User: The target is a Sel1 repeat family protein from Bacteroidales.

Target sequence: MKLADCYKRGIGCKADYSKAMEEYLHMAERTGRYWERYVDSIGTALYEIGNMYMNGLGVGIDLKKAHHYFKLAVKKGNLDAENALNNKKFRDFKI

Starting binder: PPTPEEALARVERIEEDFAARPDESGPETIDRRLDSVGSAYEDLMDVLQRLPPGEEGERVLDALERIERVFPRILSLQ

In silico complex, binder last:
Amino acid sequence: MKLADCYKRGIGCKADYSKAMEEYLHMAERTGRYWERYVDSIGTALYEIGNMYMNGLGVGIDLKKAHHYFKLAVKKGNLDAENALNNKKFRDFKI
Amino acid sequence: PPTPEEALARVERIEEDFAARPDESGPETIDRRLDSVGSAYEDLMDVLQRLPPGEEGERVLDALERIERVFPRILSLQ
Repeated sequence: MKLADCYKRGIGCKADYSKAMEEYLHMAERTGRYWERYVDSIGTALYEIGNMYMNGLGVGIDLKKAHHYFKLAVKKGNLDAENALNNKKFRDFKI
Repeated sequence: PPTPEEALARVERIEEDFAARPDESGPETIDRRLDSVGSAYEDLMDVLQRLPPGEEGERVLDALERIERVFPRILSLQ
């Protein structure tokens, strides 16, 4: 998960939200029993993807995708995603 | 702490070791490869945090990307 943060924050490089999204997606697609010990890192990646769609970082704003990725992050136990889903922007969305 | 060149060379050796026997599933080989990948990742992250934006930082980021692609393949053989 640290690699995506480096691209997002510009550590060792100019900040690159497209590369950050790419690396968050690679972590988020890691599923199955091999990845059970990394569930916290996968949940964080899903949360960050949702946050990037909500705020238009490296992608256009897309609240439907933001909501989708926040729900996936909640399934992984991510508390920041739970808080994000309480935003008024999502009150008309299906849980 | 390793220099950027030392950390980059380590990644090349990890890739060469994996390429020689990419389907090796013996538990000692898997454990050795996971330890090497984990240690190299930590070294690269430490080096990266000390580098200004530029070509050397981009080479370290490329090495981190390559490690991130090898790691799941090693895990899938457990």

All structures and outcomes here are model predictions, not experimental measurements.

How does M45F in the binder's second helix fare?

Reply: It ranks worse than the start. M45 rests against the target's K2 and C6, whereas the mutant cannot be placed reliably. A rigid ring may fit there less easily than flexible methionine.

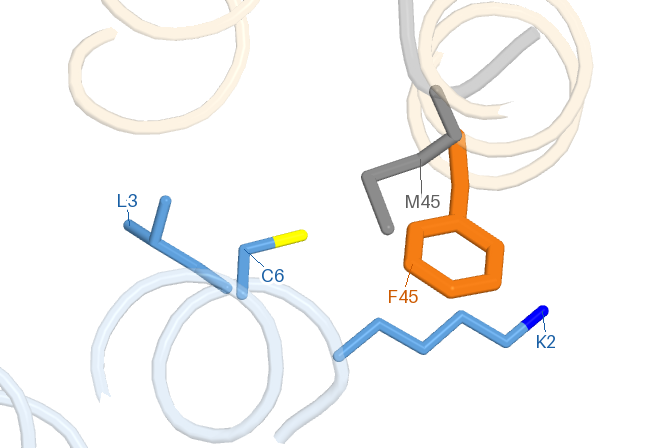
M45F beside target K2, L3 and C6, with the old side chain gray, the new one orange and target residues blue. These views use one predicted model apiece and draw its polar contacts as dashes; only those that persist from model to model count as bonds in the text.

User: What about L61M with R69D, both in helix 3?

Reply: The pair is predicted to impair binding. L61 touches target Y7 and C13, while R69 forms a salt bridge with target E23 and a hydrogen bond with H26. Aspartate could repel E23, but the mutant's pose is uncertain, and neither mutation can be blamed separately.

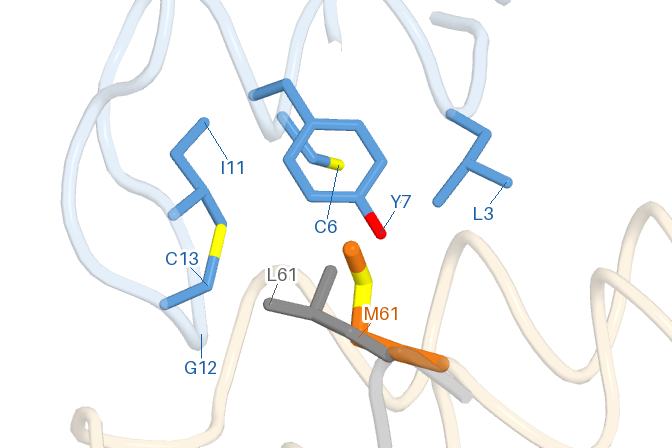
L61M with target L3, C6, Y7, I11, G12 and C13.

User: And R69G alone?

Reply: This mutant is less likely to bind, by the model, so the start remains the current lead. No dependable pose emerges, but glycine has no side chain to reach target E23 or H26, and it may also loosen the helix.

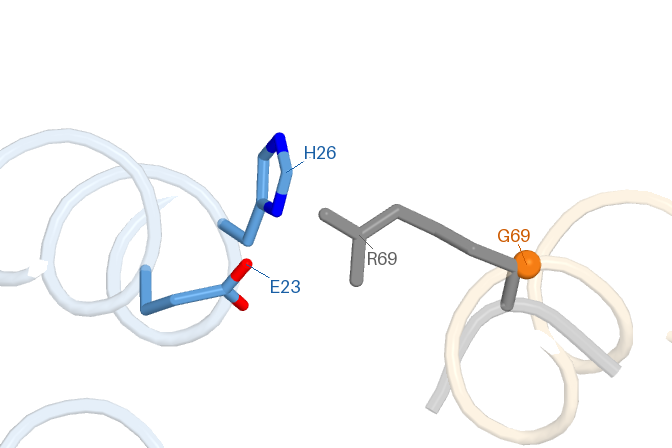
R69G near target E23 and H26.

User: What happens with L48V and F71H?

Reply: The mutant ranks far better and becomes the current lead. In helix 2, L48 touches target C6, I11 and G12, while the shorter valine keeps only I11. In helix 3, F71 lies against target W35 and Y38, while histidine contacts Y38 and hydrogen bonds to it. Binder G54 also gains a backbone hydrogen bond with target G12. Reduced bulk and a polar ring could both help, but their effects are not separated.

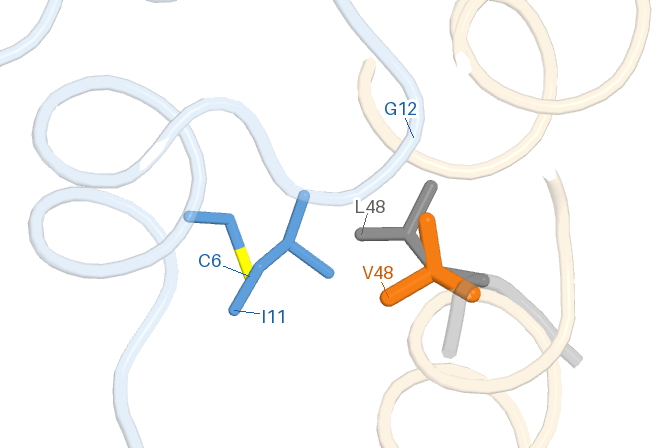
L48V beside target C6, I11 and G12.

User: What does L75A do on that background?

Reply: It is predicted to improve binding greatly and is carried forward. Leucine, late in helix 3, contacts target W35 and Y38, whereas alanine meets Y34. Binder L34 and H71 now reach Y34 too, and H71 moves its hydrogen bond there from Y38, although V48 loses target I11. The small side chain seems to let its neighbors settle around Y34.

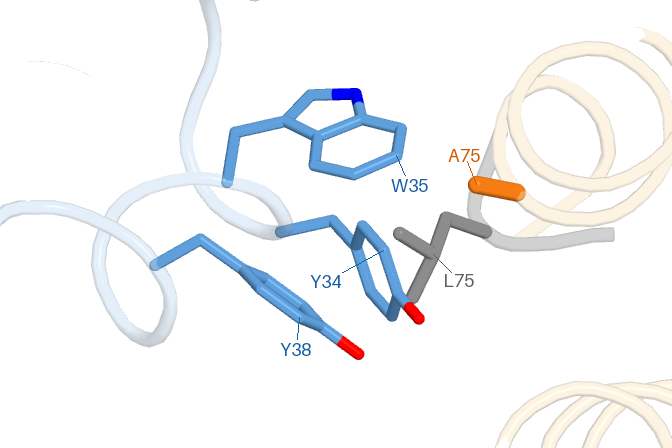
L75A among target Y34, W35 and Y38.

User: How about S36D with E68I?

Reply: The ranking is about the same, and the current lead stays. Position 36 in helix 2 makes no lasting target contact either way. E68 in helix 3 has a salt bridge and a backbone hydrogen bond with target R30, which isoleucine trades for packing against target L3. The hydrophobic contact may offset the polar losses.

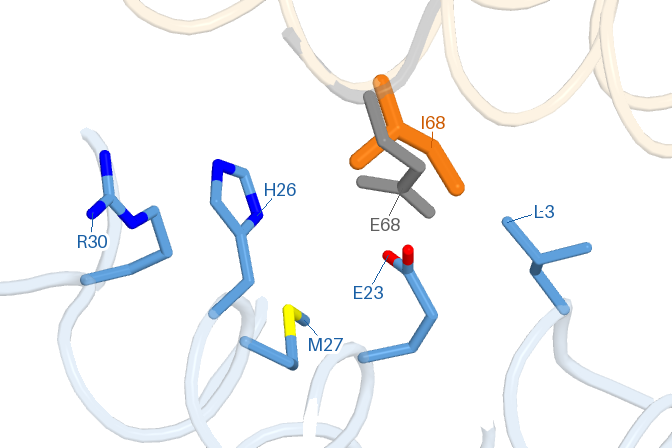
E68I with target L3, E23, H26, M27 and R30.

User: What if M45I is paired with H71F?

Reply: That ranks worse than the current lead. Isoleucine keeps target M1 and K2 but loses C6. Phenylalanine still touches target Y34 and W35, but gives up the Y38 contact and cannot supply histidine's hydrogen bond to Y34. Either mutation could account for the drop.

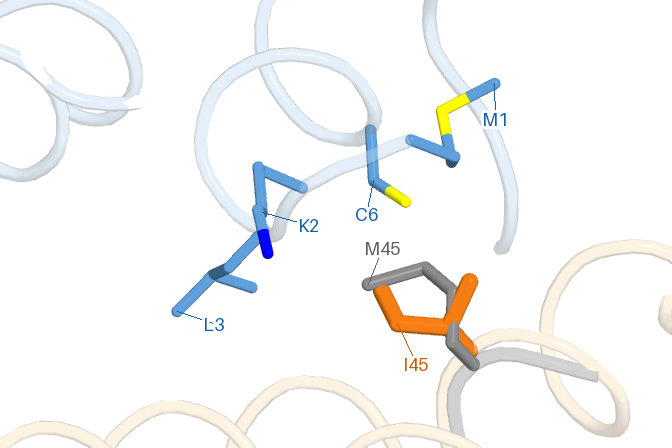
M45I next to target M1, K2, L3 and C6.

User: And L51A with E68H?

Reply: Together they are predicted to impair binding. Loop residue L51 only grazes target G12, and alanine has no stable contact. H68 gives up the salt bridge to target R30 but touches L3 and hydrogen bonds to E23. Losses elsewhere, including binder G54's bond to target G12, may outweigh those gains.

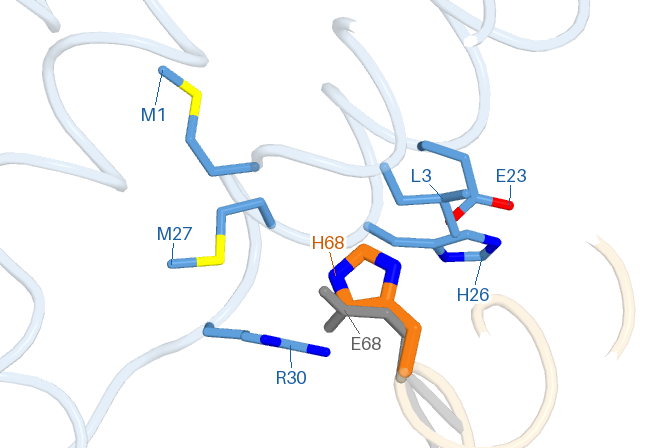
E68H amid target L3, E23, H26, M27 and R30.

User: How does A75F compare?

Reply: By the model, it is far less likely to bind. Phenylalanine contacts target W35 instead of Y34, and binder L34 and H71 both lose Y34, hydrogen bond included. This suggests that bulk at position 75 disrupts the neighboring contacts.

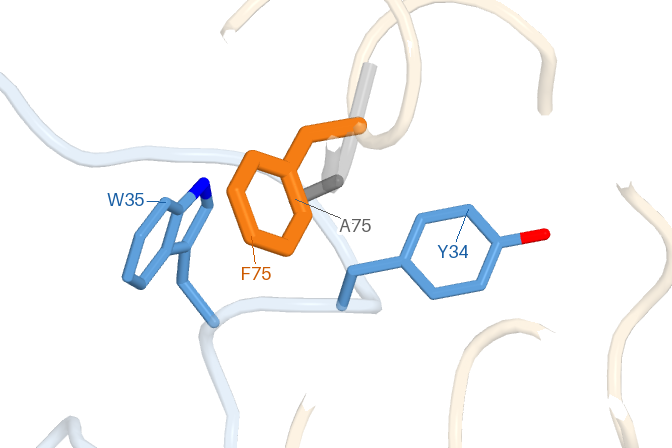
A75F beside target Y34 and W35.

User: What comes of L64S and E68V in helix 3?

Reply: Predicted binding is essentially unchanged, so neither is kept. Serine touches target L3 as leucine does, while valine exchanges glutamate's bonds to target R30 for L3. Binder Y41 and M45 also gain packing with L3, which may compensate.

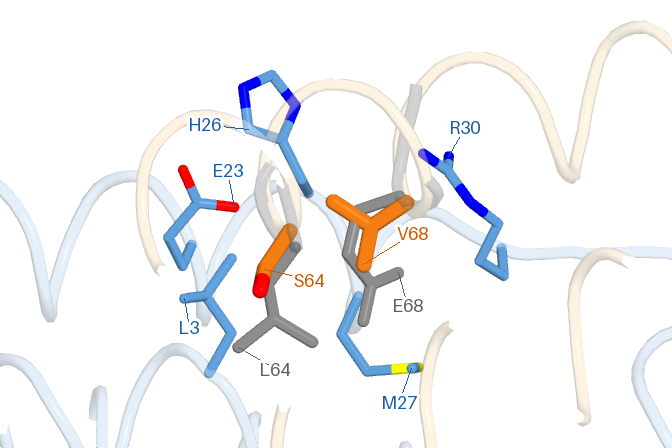
E68V and L64S with target L3, E23, H26, M27 and R30.

User: What about H71D?

Reply: It ranks far worse. Histidine sits against target Y34, W35 and Y38 and hydrogen bonds to Y34, whereas aspartate holds no persistent contact. A short, charged side chain is probably a poor match for this aromatic patch.

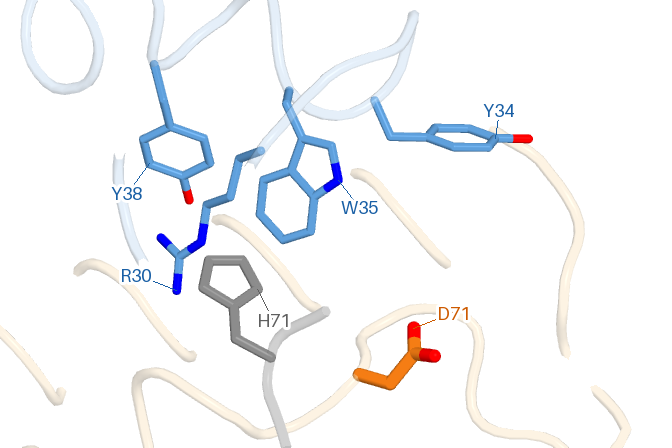
H71D near target R30, Y34, W35 and Y38.

User: And L61F combined with E68I?

Reply: This pair is predicted to impair binding severely, and its placement is unresolved. In the current lead, L61 nestles among target L3, C6, Y7, G12 and C13, and E68 pairs with target R30. Since E68I is tolerated alongside S36D, crowding by F61 is the likelier cause, though it is not tested alone.

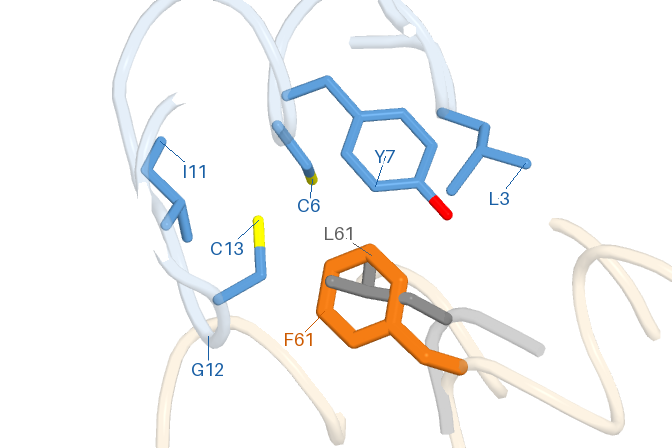
L61F among target L3, C6, Y7, I11, G12 and C13.

User: How do P72Y and A75F do together?

Reply: They rank far worse. In helix 3, Y72 keeps proline's contact with target W35 and adds R30, while F75 extends from target Y34 to W35, R37 and Y38. However, binder E68 loses its backbone bond to R30 and approaches the like-charged target E23. The rings may gain their contacts by displacing the rest of the interface.

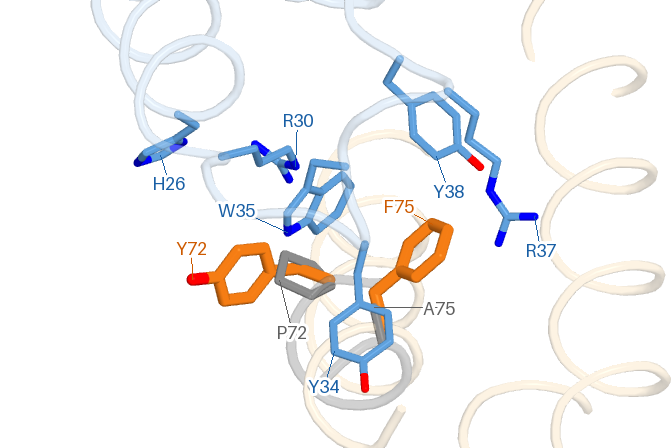
A75F and P72Y with target R30, Y34, W35, R37 and Y38.

User: What is the effect of R69S with A75M?

Reply: The model makes this mutant less likely to bind. Serine loses arginine's salt bridge to target E23 and its contact with H26. Methionine touches target Y34 and adds W35, but binder L34 and H71 lose Y34, as with A75F alone. Both mutations plausibly contribute.

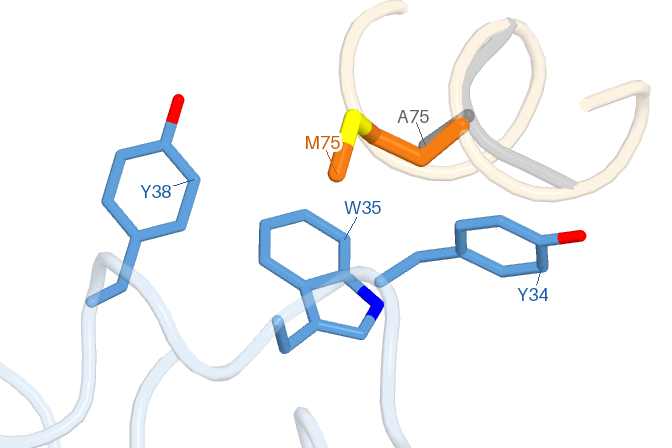
A75M next to target Y34, W35 and Y38.

User: What about L34M and M45Y in helix 2?

Reply: The combination ranks worse. Binder position 34 touches target Y34 with either side chain. Y45 keeps target K2 and C6 but loses M1, as does binder Q49. A ring at 45 may again be awkward, although L34M could share the cost.

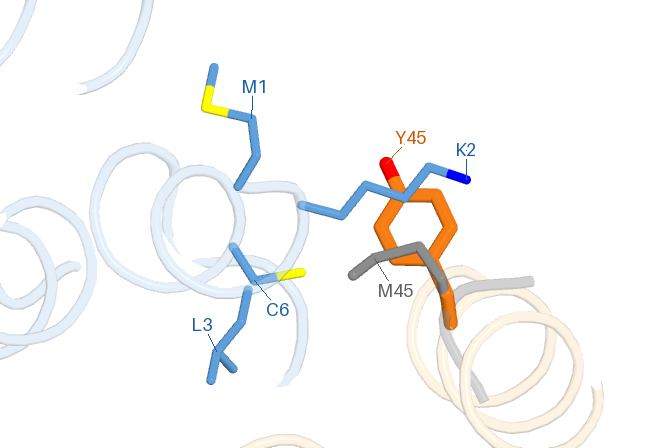
M45Y beside target M1, K2, L3 and C6.

User: How does H71L fare?

Reply: It is predicted to impair binding. Leucine retains packing with target Y34 and W35, but loses Y38 and the hydrogen bond to Y34. Hydrophobic contact seems to replace only part of what histidine offers, which fits the larger drop with aspartate.

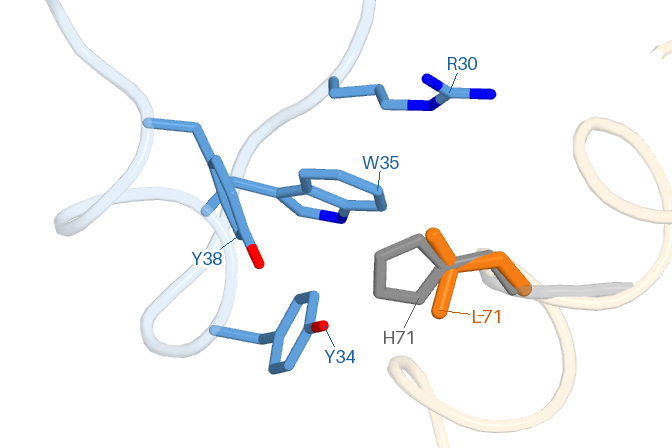
H71L with target R30, Y34, W35 and Y38.

User: And V48F with E68Q?

Reply: That mutant is far less likely to bind, by the model. Valine only skims target C6, I11 and G12, while phenylalanine presses against them, and the binder's loop loses P53's contact with C13 and G54's bond to G12. Glutamine keeps the backbone bond to target R30 without the salt bridge. Other mutants tolerate losing that bridge, so bulk at 48 is the stronger suspect.

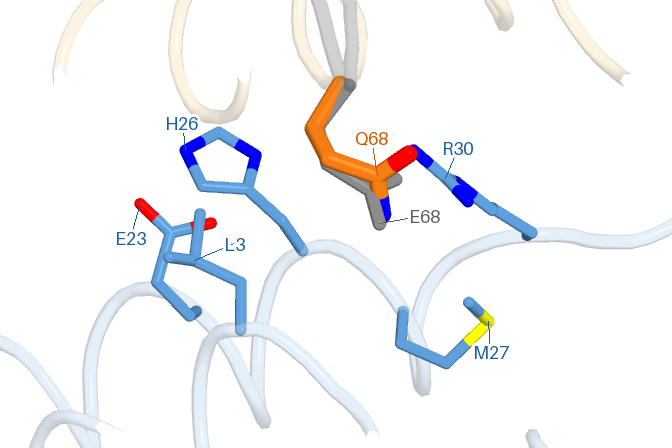
E68Q near target L3, E23, H26, M27 and R30.

User: What do L61P and A75K do?

Reply: They rank far worse, with no trustworthy pose to interpret. Proline may distort helix 3 and forfeit leucine's packing around target Y7, while lysine puts a long, charged chain where alanine meets target Y34.

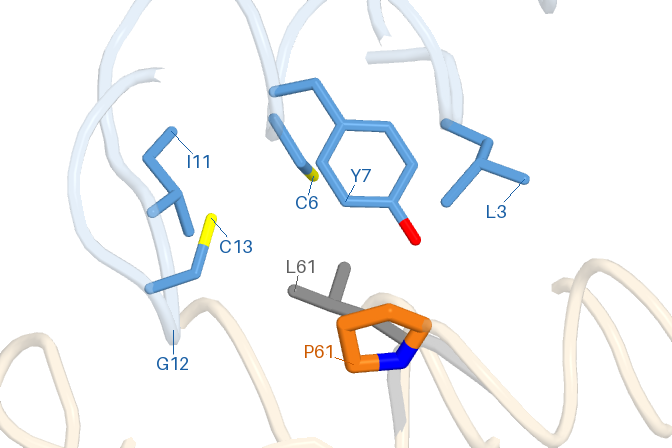
L61P, laid onto the current lead's pose, with target L3, C6, Y7, I11, G12 and C13.

User: Which design is best overall?

Reply: The one carrying L48V, F71H and L75A, which ranks far better than the start and has a confidently predicted interface.

Its sequence: PPTPEEALARVERIEEDFAARPDESGPETIDRRLDSVGSAYEDLMDVVQRLPPGEEGERVLDALERIERVHPRIASLQ

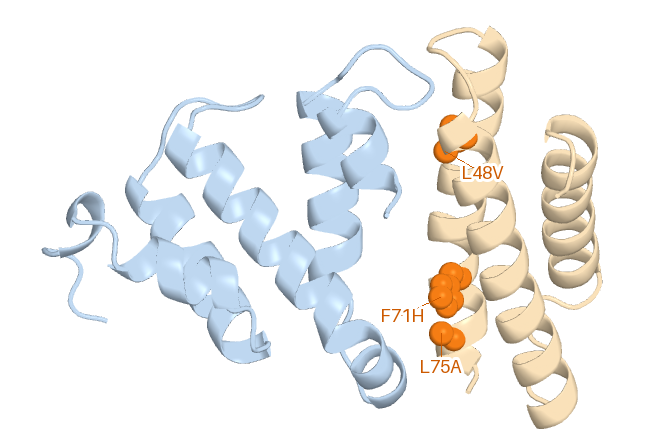
The final complex, with the target pale blue, the binder pale orange and the side chains from L48V, F71H and L75A as orange spheres.

User: What does this target want from a binder?

Reply: At the target's Y34, W35 and Y38, the predictions favor histidine at binder position 71, for packing plus a hydrogen bond, and a small alanine at 75, supported by L34 and P72. Along the target's M1 to C13 stretch, they favor flexible methionine at 45, leucine at 61 and probably a compact valine at 48, with hydrogen bonds from binder Y41, G54 and E65. They also favor a positively charged arginine at 69, facing target E23. Positions 36, 64 and 68 appear more tolerant, though only paired mutations test them.

The predictions argue against bulk at 75, rings at 45 and replacing H71 or R69. With less certainty about the individual mutations, they also disfavor phenylalanine at 48 or 61 and proline at 61.